The target is a PKD domain-containing protein from an unclassified Pseudoclavibacter.

Target sequence: MSSLLTPVLCRPCGGGGGGARLTAPAPPRSFTVSDVLTLAPASVSLMAEPSTWSIVGSHTNFFTTATKHTASGTVLGYPVTATFTPVSYRWDSGDGTTRETTTPGASWAALGQEDFTATATSHVYREKATVQASVTVVYTASVTLANGTSIPVTGTLDRASAAVAIELFTADTVITVGDCSEHPQQPRC

Starting nanobody, numbered sequentially rather than by an antibody scheme: EVQLVESGGGLVQPGGSLRLSCAASGGTIGNSWVGWFRQAPGKEREFVAAIRWSRRTIAYADSVKGRFTISADNSKNTAYLQMNSLKPEDTAVYYCAKQSSGGSDDWGQGTLVTVSS

The two are predicted to dock like this:
Amino acid sequence: MSSLLTPVLCRPCGGGGGGARLTAPAPPRSFTVSDVLTLAPASVSLMAEPSTWSIVGSHTNFFTTATKHTASGTVLGYPVTATFTPVSYRWDSGDGTTRETTTPGASWAALGQEDFTATATSHVYREKATVQASVTVVYTASVTLANGTSIPVTGTLDRASAAVAIELFTADTVITVGDCSEHPQQPRC
Amino acid sequence: EVQLVESGGGLVQPGGSLRLSCAASGGTIGNSWVGWFRQAPGKEREFVAAIRWSRRTIAYADSVKGRFTISADNSKNTAYLQMNSLKPEDTAVYYCAKQSSGGSDDWGQGTLVTVSS
Repeated sequence: MSSLLTPVLCRPCGGGGGGARLTAPAPPRSFTVSDVLTLAPASVSLMAEPSTWSIVGSHTNFFTTATKHTASGTVLGYPVTATFTPVSYRWDSGDGTTRETTTPGASWAALGQEDFTATATSHVYREKATVQASVTVVYTASVTLANGTSIPVTGTLDRASAAVAIELFTADTVITVGDCSEHPQQPRC
Repeated sequence: EVQLVESGGGLVQPGGSLRLSCAASGGTIGNSWVGWFRQAPGKEREFVAAIRWSRRTIAYADSVKGRFTISADNSKNTAYLQMNSLKPEDTAVYYCAKQSSGGSDDWGQGTLVTVSS
């Protein structure tokens, strides 16, 4: 297929030379997500608390560290910097439950919450099992050319984490260890 | 990578007591869940108890609550399981495990507890 962007012009009398005038064809009005996939936006991970096992009936806290980030390279012949911005998070708990949030969540410690309490991204399992949990981050993108021109990207890009296996156990009520007089062998005593 | 070594298993009569130890080396255990699991012959592995030292959180399986006590000693980088009022149903290989990054656990080799007359 011949290029549709900028045909070679021959100005001089019978000319060679016209190809040198076309070193940088005009950029497109937009890129698609498939155009920017070649820049390999950052992989995503599911974080879980607890990570490899959890307790039926208690909250398991999920979060991810996906952030706005950039990648540089060549897209359709243009040197570019793409900016990937997370806009939503789809959580698959692995038990048939899915849910979507606009927050990536955070650890209980970062949230200032007790372990096994509810968060915006936590889940309560109902049965003993081993489940495969994952998160899909939905990104939008924009492209900045070498001259600083910003070109929009149409569509969104999904990036799924690897699945994390979580073995689910039944247990009694989770307790917080009391003061040192009750539990003198606890870590802080 | 953390290495875990269990000790303290043995033969004990019903109603007796044992204390299991899980000594860690090559890393600290204080910020992770450290747990005890057990497996009797022909049965699936089951959860016994776990502690998250830095967060002061403990969980017990229903079958051991009130009889078993999990604890940790930061100065020795060691977790413990005190097992009292032992029953024949408690006979199993007991494993210590520490949760690590990347969704895998570090496991000890196990220590056998036999509760029998």

Every structure and outcome here reflects a computer model's view of the interface, not a laboratory measurement.

Is the T57Y variant predicted to bind better, worse or the same as the parent sequence, our best design so far? Worse. In the binder's CDR2, Thr57 hydrogen-bonds to the target's Asp115 and rests against Phe116. Tyrosine trades both for the target's Ile175, and the binder's Arg55 leaves target Trp108 and Ala109. A small hydroxyl side chain seems to fit here where a long ring does not.

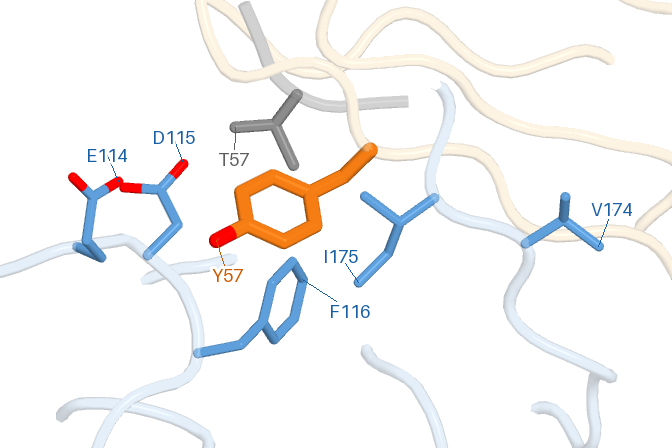
T57Y near target Asp115, Phe116 and Ile175, with the old side chain gray, the new one orange and target residues blue. Each close-up shows one of several predicted models, with close polar atoms joined by dashes; the description keeps to bonds found in a majority of the models.

Is predicted binding worse or better with R52H and Q99V? Worse. The binder's Arg52 bridges two target acids, Glu49 and Asp115, while the shorter, mostly neutral histidine holds neither. In CDR3, valine cannot reproduce Gln99's hydrogen bonds to target Ser51 and Thr52. The binder shifts, and either edit could be responsible.

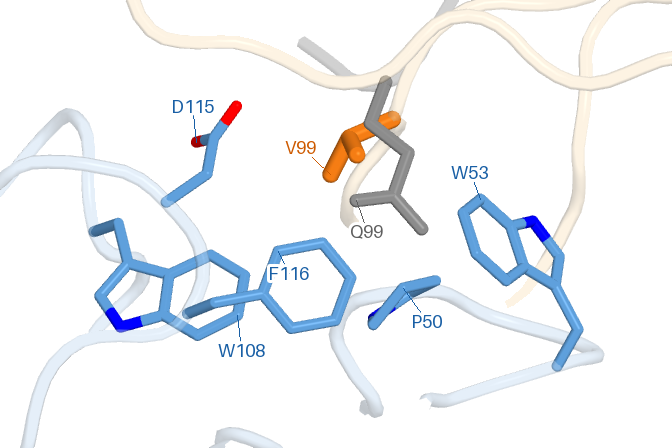
Q99V near target Pro50 and Trp53, with the old binder laid onto the new pose.

Do I51F and G103L improve or worsen modelled binding? Neither; the pair looks neutral. Binder position 51 has no lasting target contact with either side chain. Leu103 in CDR3 reaches the target's Val164, but an added hydrophobic contact does not guarantee a gain.

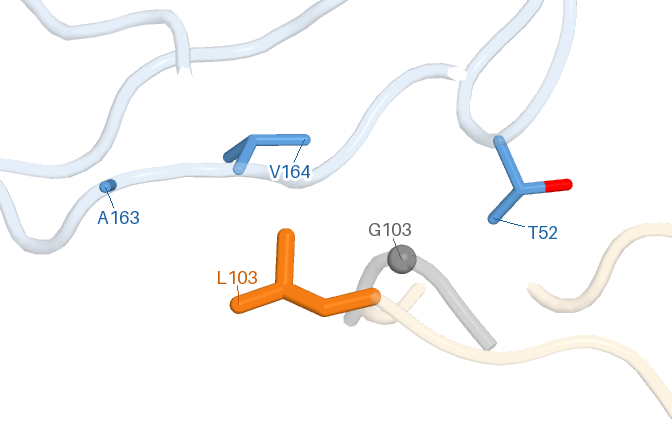
G103L near target Thr52, Ala163 and Val164.

How does Q99H change predicted affinity? It probably leaves it about the same. Histidine gives up glutamine's hydrogen bonds but lies against the target's Ser51 and Trp53. Either those bonds contribute little, or the ring's packing makes up for them.

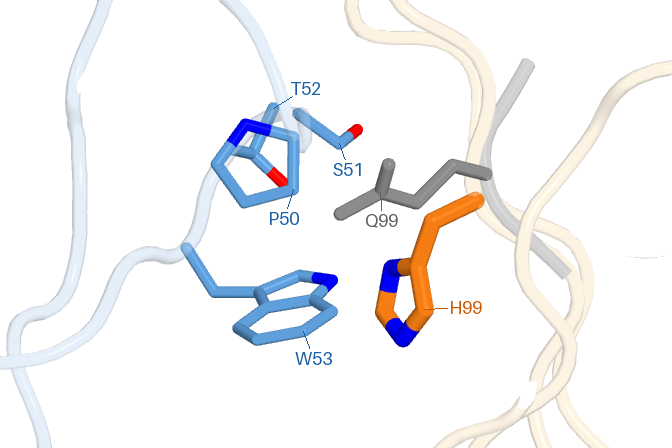
Q99H beside target Ser51, Thr52 and Trp53.

What net effect on binding should we expect from S104W and D105F, both in CDR3? Essentially none. The binder's new Trp104 meets the target's Trp53, but its Phe37 loses that same partner. Phe105 drops aspartate's hydrogen bond to target Thr52 and finds no replacement. Gains and losses may simply cancel.

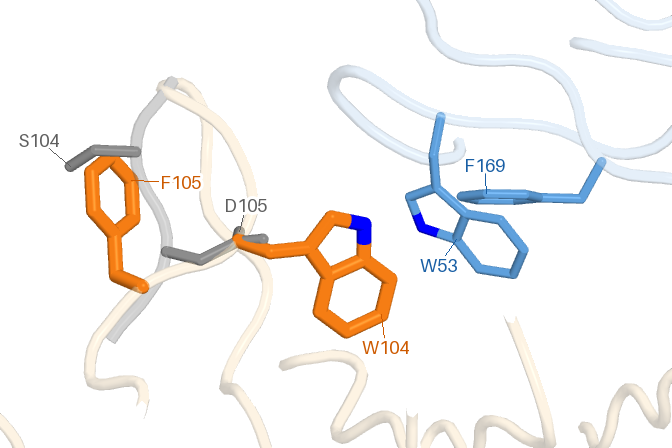
S104W and D105F with target Trp53 and Phe169, the old binder laid onto the new pose.

Is the S100G variant predicted to be better, worse or the same? Better, and it becomes the parent sequence. Serine and glycine alike only graze the target's Ser51. Elsewhere, the binder's Gln99 gains a hydrogen bond to Ser51, and its Arg56 pairs backbones with target Thr176. Glycine's flexibility may let CDR3 settle more comfortably.

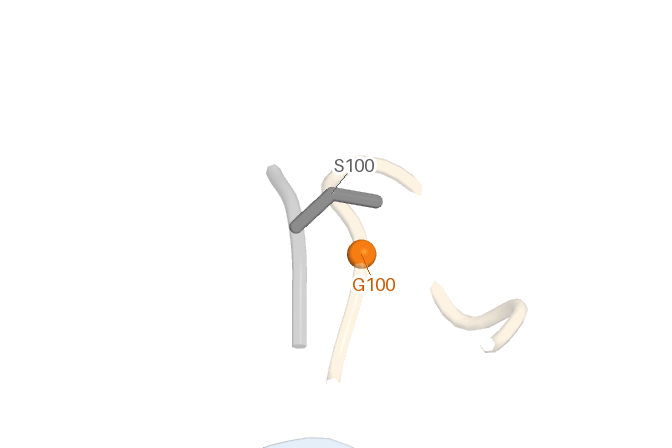
S100G, with no target residue close enough to be drawn.

Is modelled binding worse or better with R55L, T57G and A59V in CDR2? Far worse. The binder's Arg55 forms a salt bridge with the target's Asp115, hydrogen-bonds to the Gln113 backbone and lies against Trp108 and Ala109. Leucine keeps none of this, and Gly57 removes another hydrogen bond to Asp115. Val59 reaches target Phe116 and Val174 in a shifted pose, apparently poor compensation for the polar network.

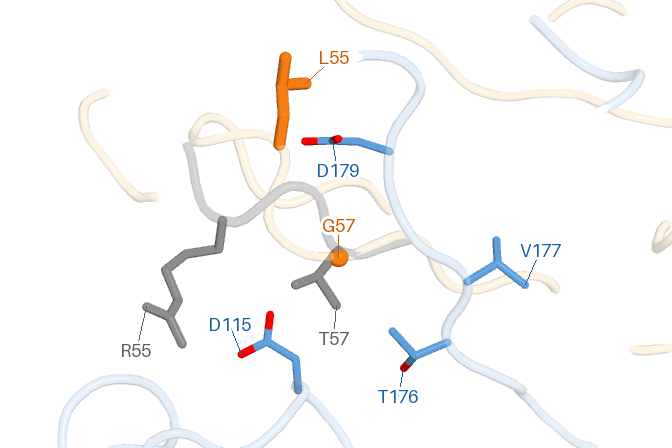
R55L and T57G near target Asp115 and Asp179, with the old binder laid onto the new pose.

Are R52K, R56K and T57M expected to improve or worsen binding? They worsen it. The binder's Lys52 keeps the salt bridge to target Asp115 but misses Glu49, plausibly because a single amine spans less than arginine's broad tip. Lys56 loses the backbone pairing with target Thr176, and Met57 abandons Asp115 for Val174, Thr176 and Pro187. Preserving charge is evidently not enough in this combination.

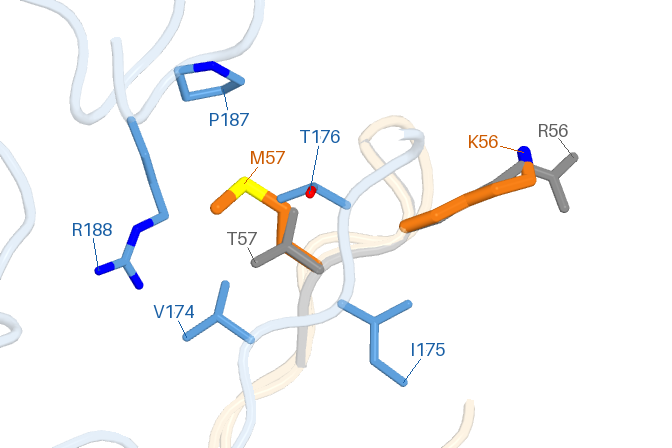
T57M and R56K near target Val174, Thr176 and Pro187, with the old binder laid onto the new pose.

How do W33S, Q99H and D105L change computed affinity? They probably lower it sharply, and the model cannot place the binder with confidence. In the parent sequence, Trp33 of CDR1 covers the target's Pro50, Trp53 and Phe116. Since Q99H alone was tolerated earlier, losing that large ring is the leading suspect, though these edits are not separated.

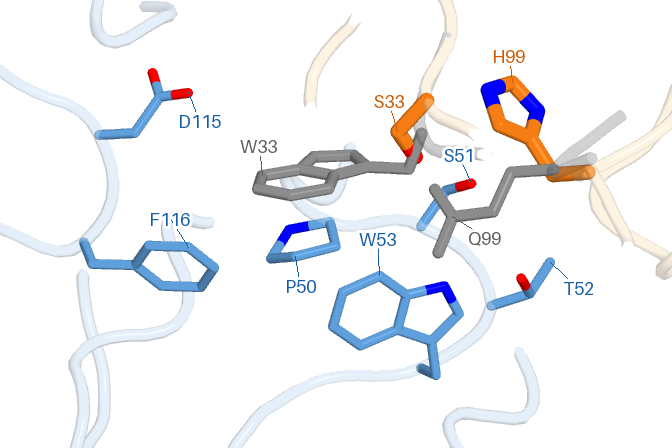
Q99H and W33S near target Pro50, Trp53 and Phe116, with the variant laid onto the earlier design's pose.

What is the predicted net effect of I58P? A large loss in binding. The binder's Ile58 pairs its backbone with the target's Val174. Proline lacks an amide hydrogen and restricts the backbone, so it may distort this stretch of CDR2. The binder moves, and its Arg55 loses packing against target Trp108 and Asp115.

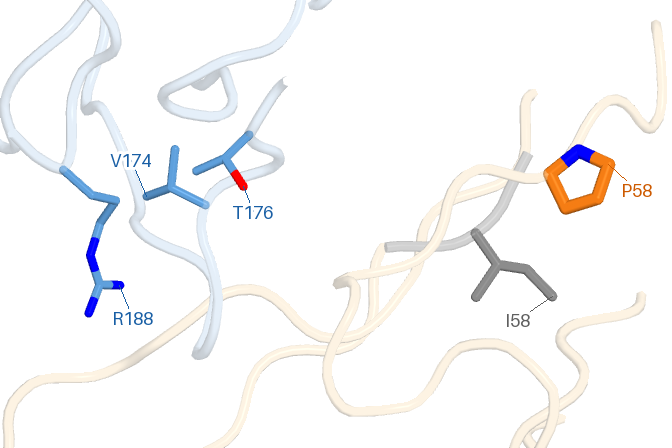
I58P near target Val174, Thr176 and Arg188.

Is the variant with R52K and A59L modelled as better, worse or the same? Worse. The binder's Leu59 nestles among target Trp53, Ile55, Phe116 and Thr173, which looks attractive. Yet Lys52 again misses the target's Glu49, and binder Thr57 loses its hydrogen bond to Asp115. The extra bulk may disturb its neighbours, or the lysine may account for the loss.

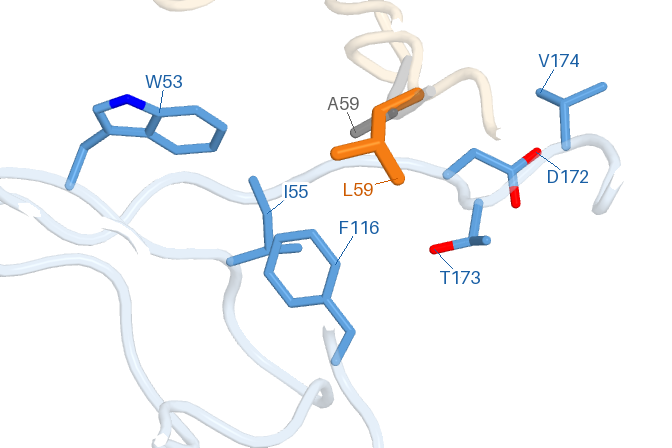
A59L among target Trp53, Ile55, Phe116 and Thr173.

Is predicted binding worse or better with I58T, Q99D and G103L? Better, and all three enter the parent sequence. The binder's Asp99 fits against target Pro50, Ser51 and Trp53, keeping a hydrogen bond to the Ser51 backbone, while Leu103 meets target Ala165. Thr58 gives up the pairing with Val174, so that bond appears dispensable. The pose shifts, bringing framework Glu44 into a salt bridge with target Lys128 and framework Arg45 onto target Phe169. No single edit can take the credit.

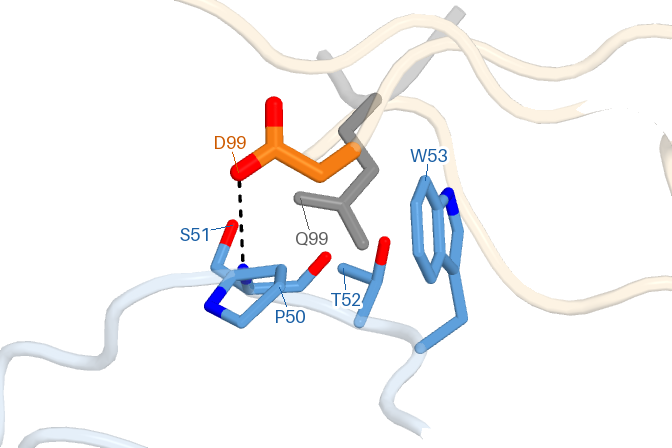
Q99D beside target Pro50, Ser51 and Trp53.

Does G35N improve or worsen computed binding? It worsens it. Gly35 in CDR1 only brushes the target's Trp53, whereas asparagine presses against it. The binder shifts, its Phe37 loses Trp53, and its Phe47 loses a backbone hydrogen bond with target Thr170. Glycine may be leaving room that the target's ring needs.

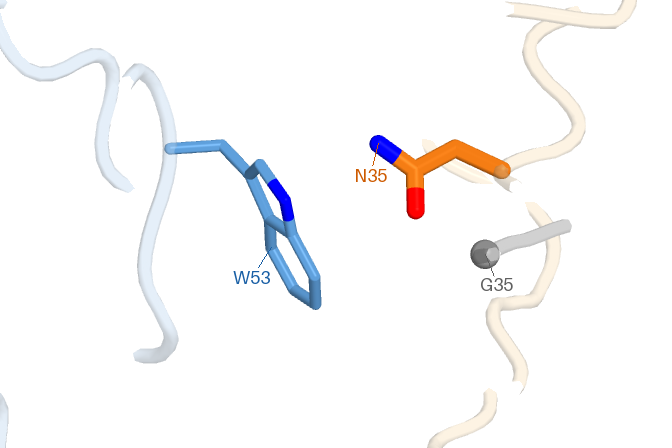
G35N beside target Trp53.

How do R55Q, R56E and D99E change predicted affinity? They probably lower it a great deal. The binder's Gln55 loses the salt bridge to target Asp115 and the hydrogen bond to Gln113. Position 56 contributes little contact either way, and Glu99 still holds the target's Ser51 but leaves Trp53. Making CDR2 more negative beside an acidic patch is a likely cause, though not an isolated one.

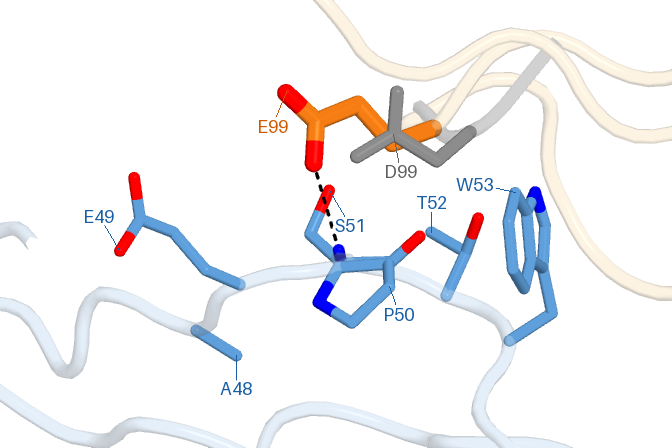
D99E near target Pro50, Ser51 and Trp53.

What net effect is expected from W33F and D105S? A gain in binding, and both are carried forward. The binder's Phe33 keeps tryptophan's contacts with target Pro50, Trp53, Asp115 and Phe116 and adds Trp108, which binder Arg55 also regains. Position 105 makes no lasting contact before or after. The smaller ring may fit more neatly, but removing the aspartate's charge could also help.

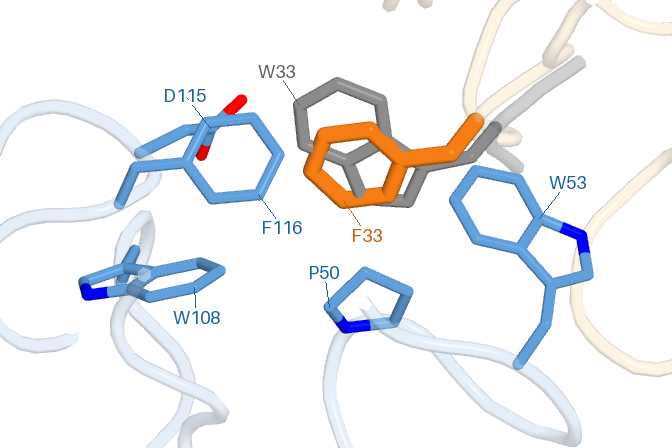
W33F among target Pro50, Trp53, Trp108, Asp115 and Phe116.

Is the G35L variant predicted to be better, worse or the same? Worse. Like asparagine, leucine contacts the target's Trp53 and costs binder Phe37 its hold there. In the shifted pose, binder Phe33 also leaves target Trp108 and Asp115. When polar and nonpolar side chains both do harm, crowding is the likelier explanation.

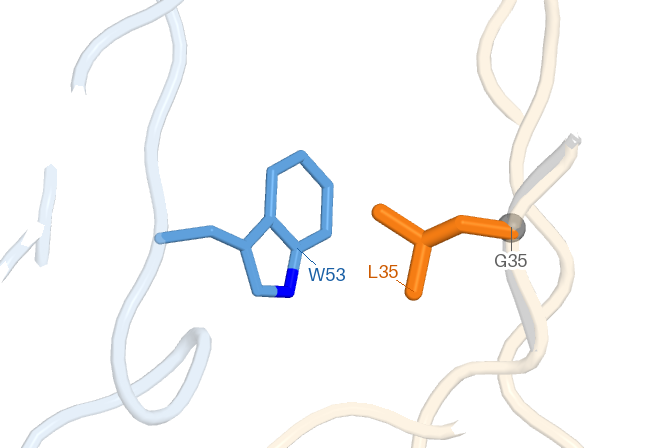
G35L beside target Trp53, with the old binder laid onto the new pose.

Is modelled binding worse or better with F33R, R52K and L103P? Far worse. The binder's Arg33 gains a salt bridge to target Asp115 but surrenders Pro50 and Trp53. Lys52 misses target Glu49, Pro103 leaves target Ala165, and the pose changes. Another charge at Asp115 apparently cannot offset these combined losses.

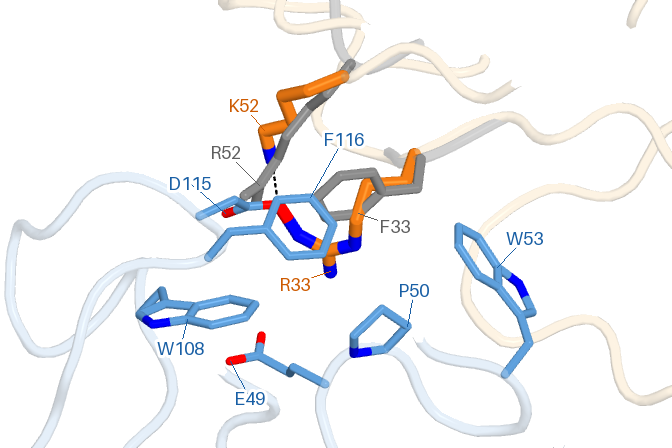
F33R and R52K near target Glu49, Trp53 and Asp115, with the old binder laid onto the new pose.

Are K98A and L103G expected to improve or worsen binding? They worsen it. Binder position 98 only skims target Thr52 and Trp53 either way, while Gly103 loses leucine's contact with target Ala165. The binder's Ser104 also loses a hydrogen bond to target Glu167, and its Trp107 leaves Trp53. Either edit might be loosening CDR3.

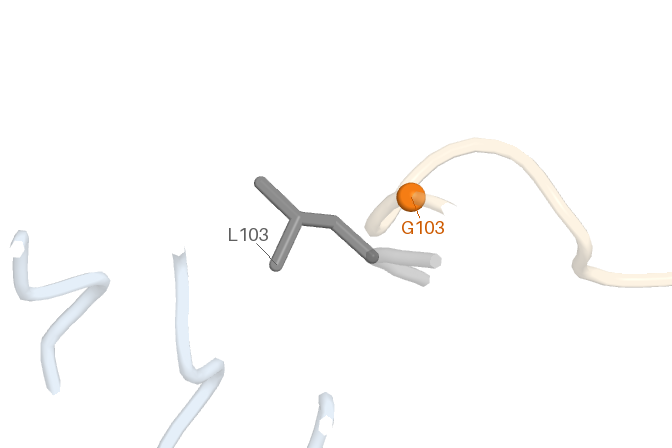
L103G, with the old binder laid onto the new pose and no target residue close enough to be drawn.

The best design overall carries W33F, I58T, Q99D, S100G, G103L and D105S. It is predicted to bind far better than the start, with a confidently modelled interface.

Final sequence: EVQLVESGGGLVQPGGSLRLSCAASGGTIGNSFVGWFRQAPGKEREFVAAIRWSRRTTAYADSVKGRFTISADNSKNTAYLQMNSLKPEDTAVYYCAKDGSGLSSDWGQGTLVTVSS

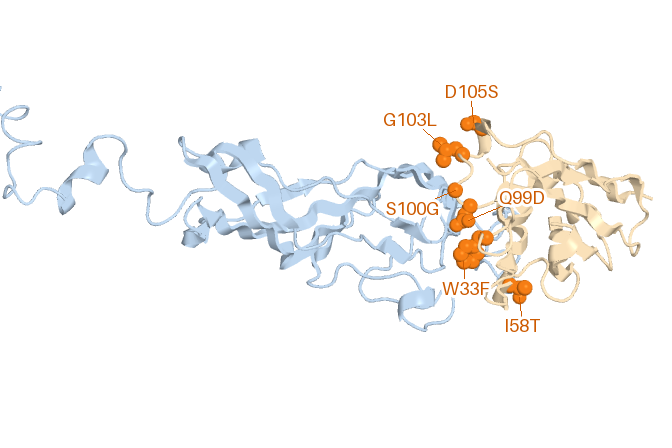
The final complex, with the target pale blue, the binder pale orange and side chains that differ from the start as orange spheres.

So what does this target want? The predictions favor aromatic side chains around its Trp53, Phe116 and Phe169, supplied by the binder's Phe33, Phe37 and Trp107, with Gly35 leaving space. At the target's acidic Glu49 and Asp115, they favor the binder's Arg52 and Arg55 and the small hydroxyl of Thr57, although the arginines are only ever changed alongside other residues.

In CDR3, they favor glycine at 100 and, as part of a combination, a short polar residue at 99 by target Ser51 and leucine at 103 against target Ala165. Framework Glu44, Arg45 and Phe47 extend the modelled interface to target Lys128, Phe169 and Ala171.

The predictions argue against added bulk at binder positions 35 and 57, proline at 58, and combinations that remove the ring at 33 or the arginines at 52 and 55. Above all, they favor edits that preserve the contacts around target Trp53 and Asp115 over edits that merely add new ones.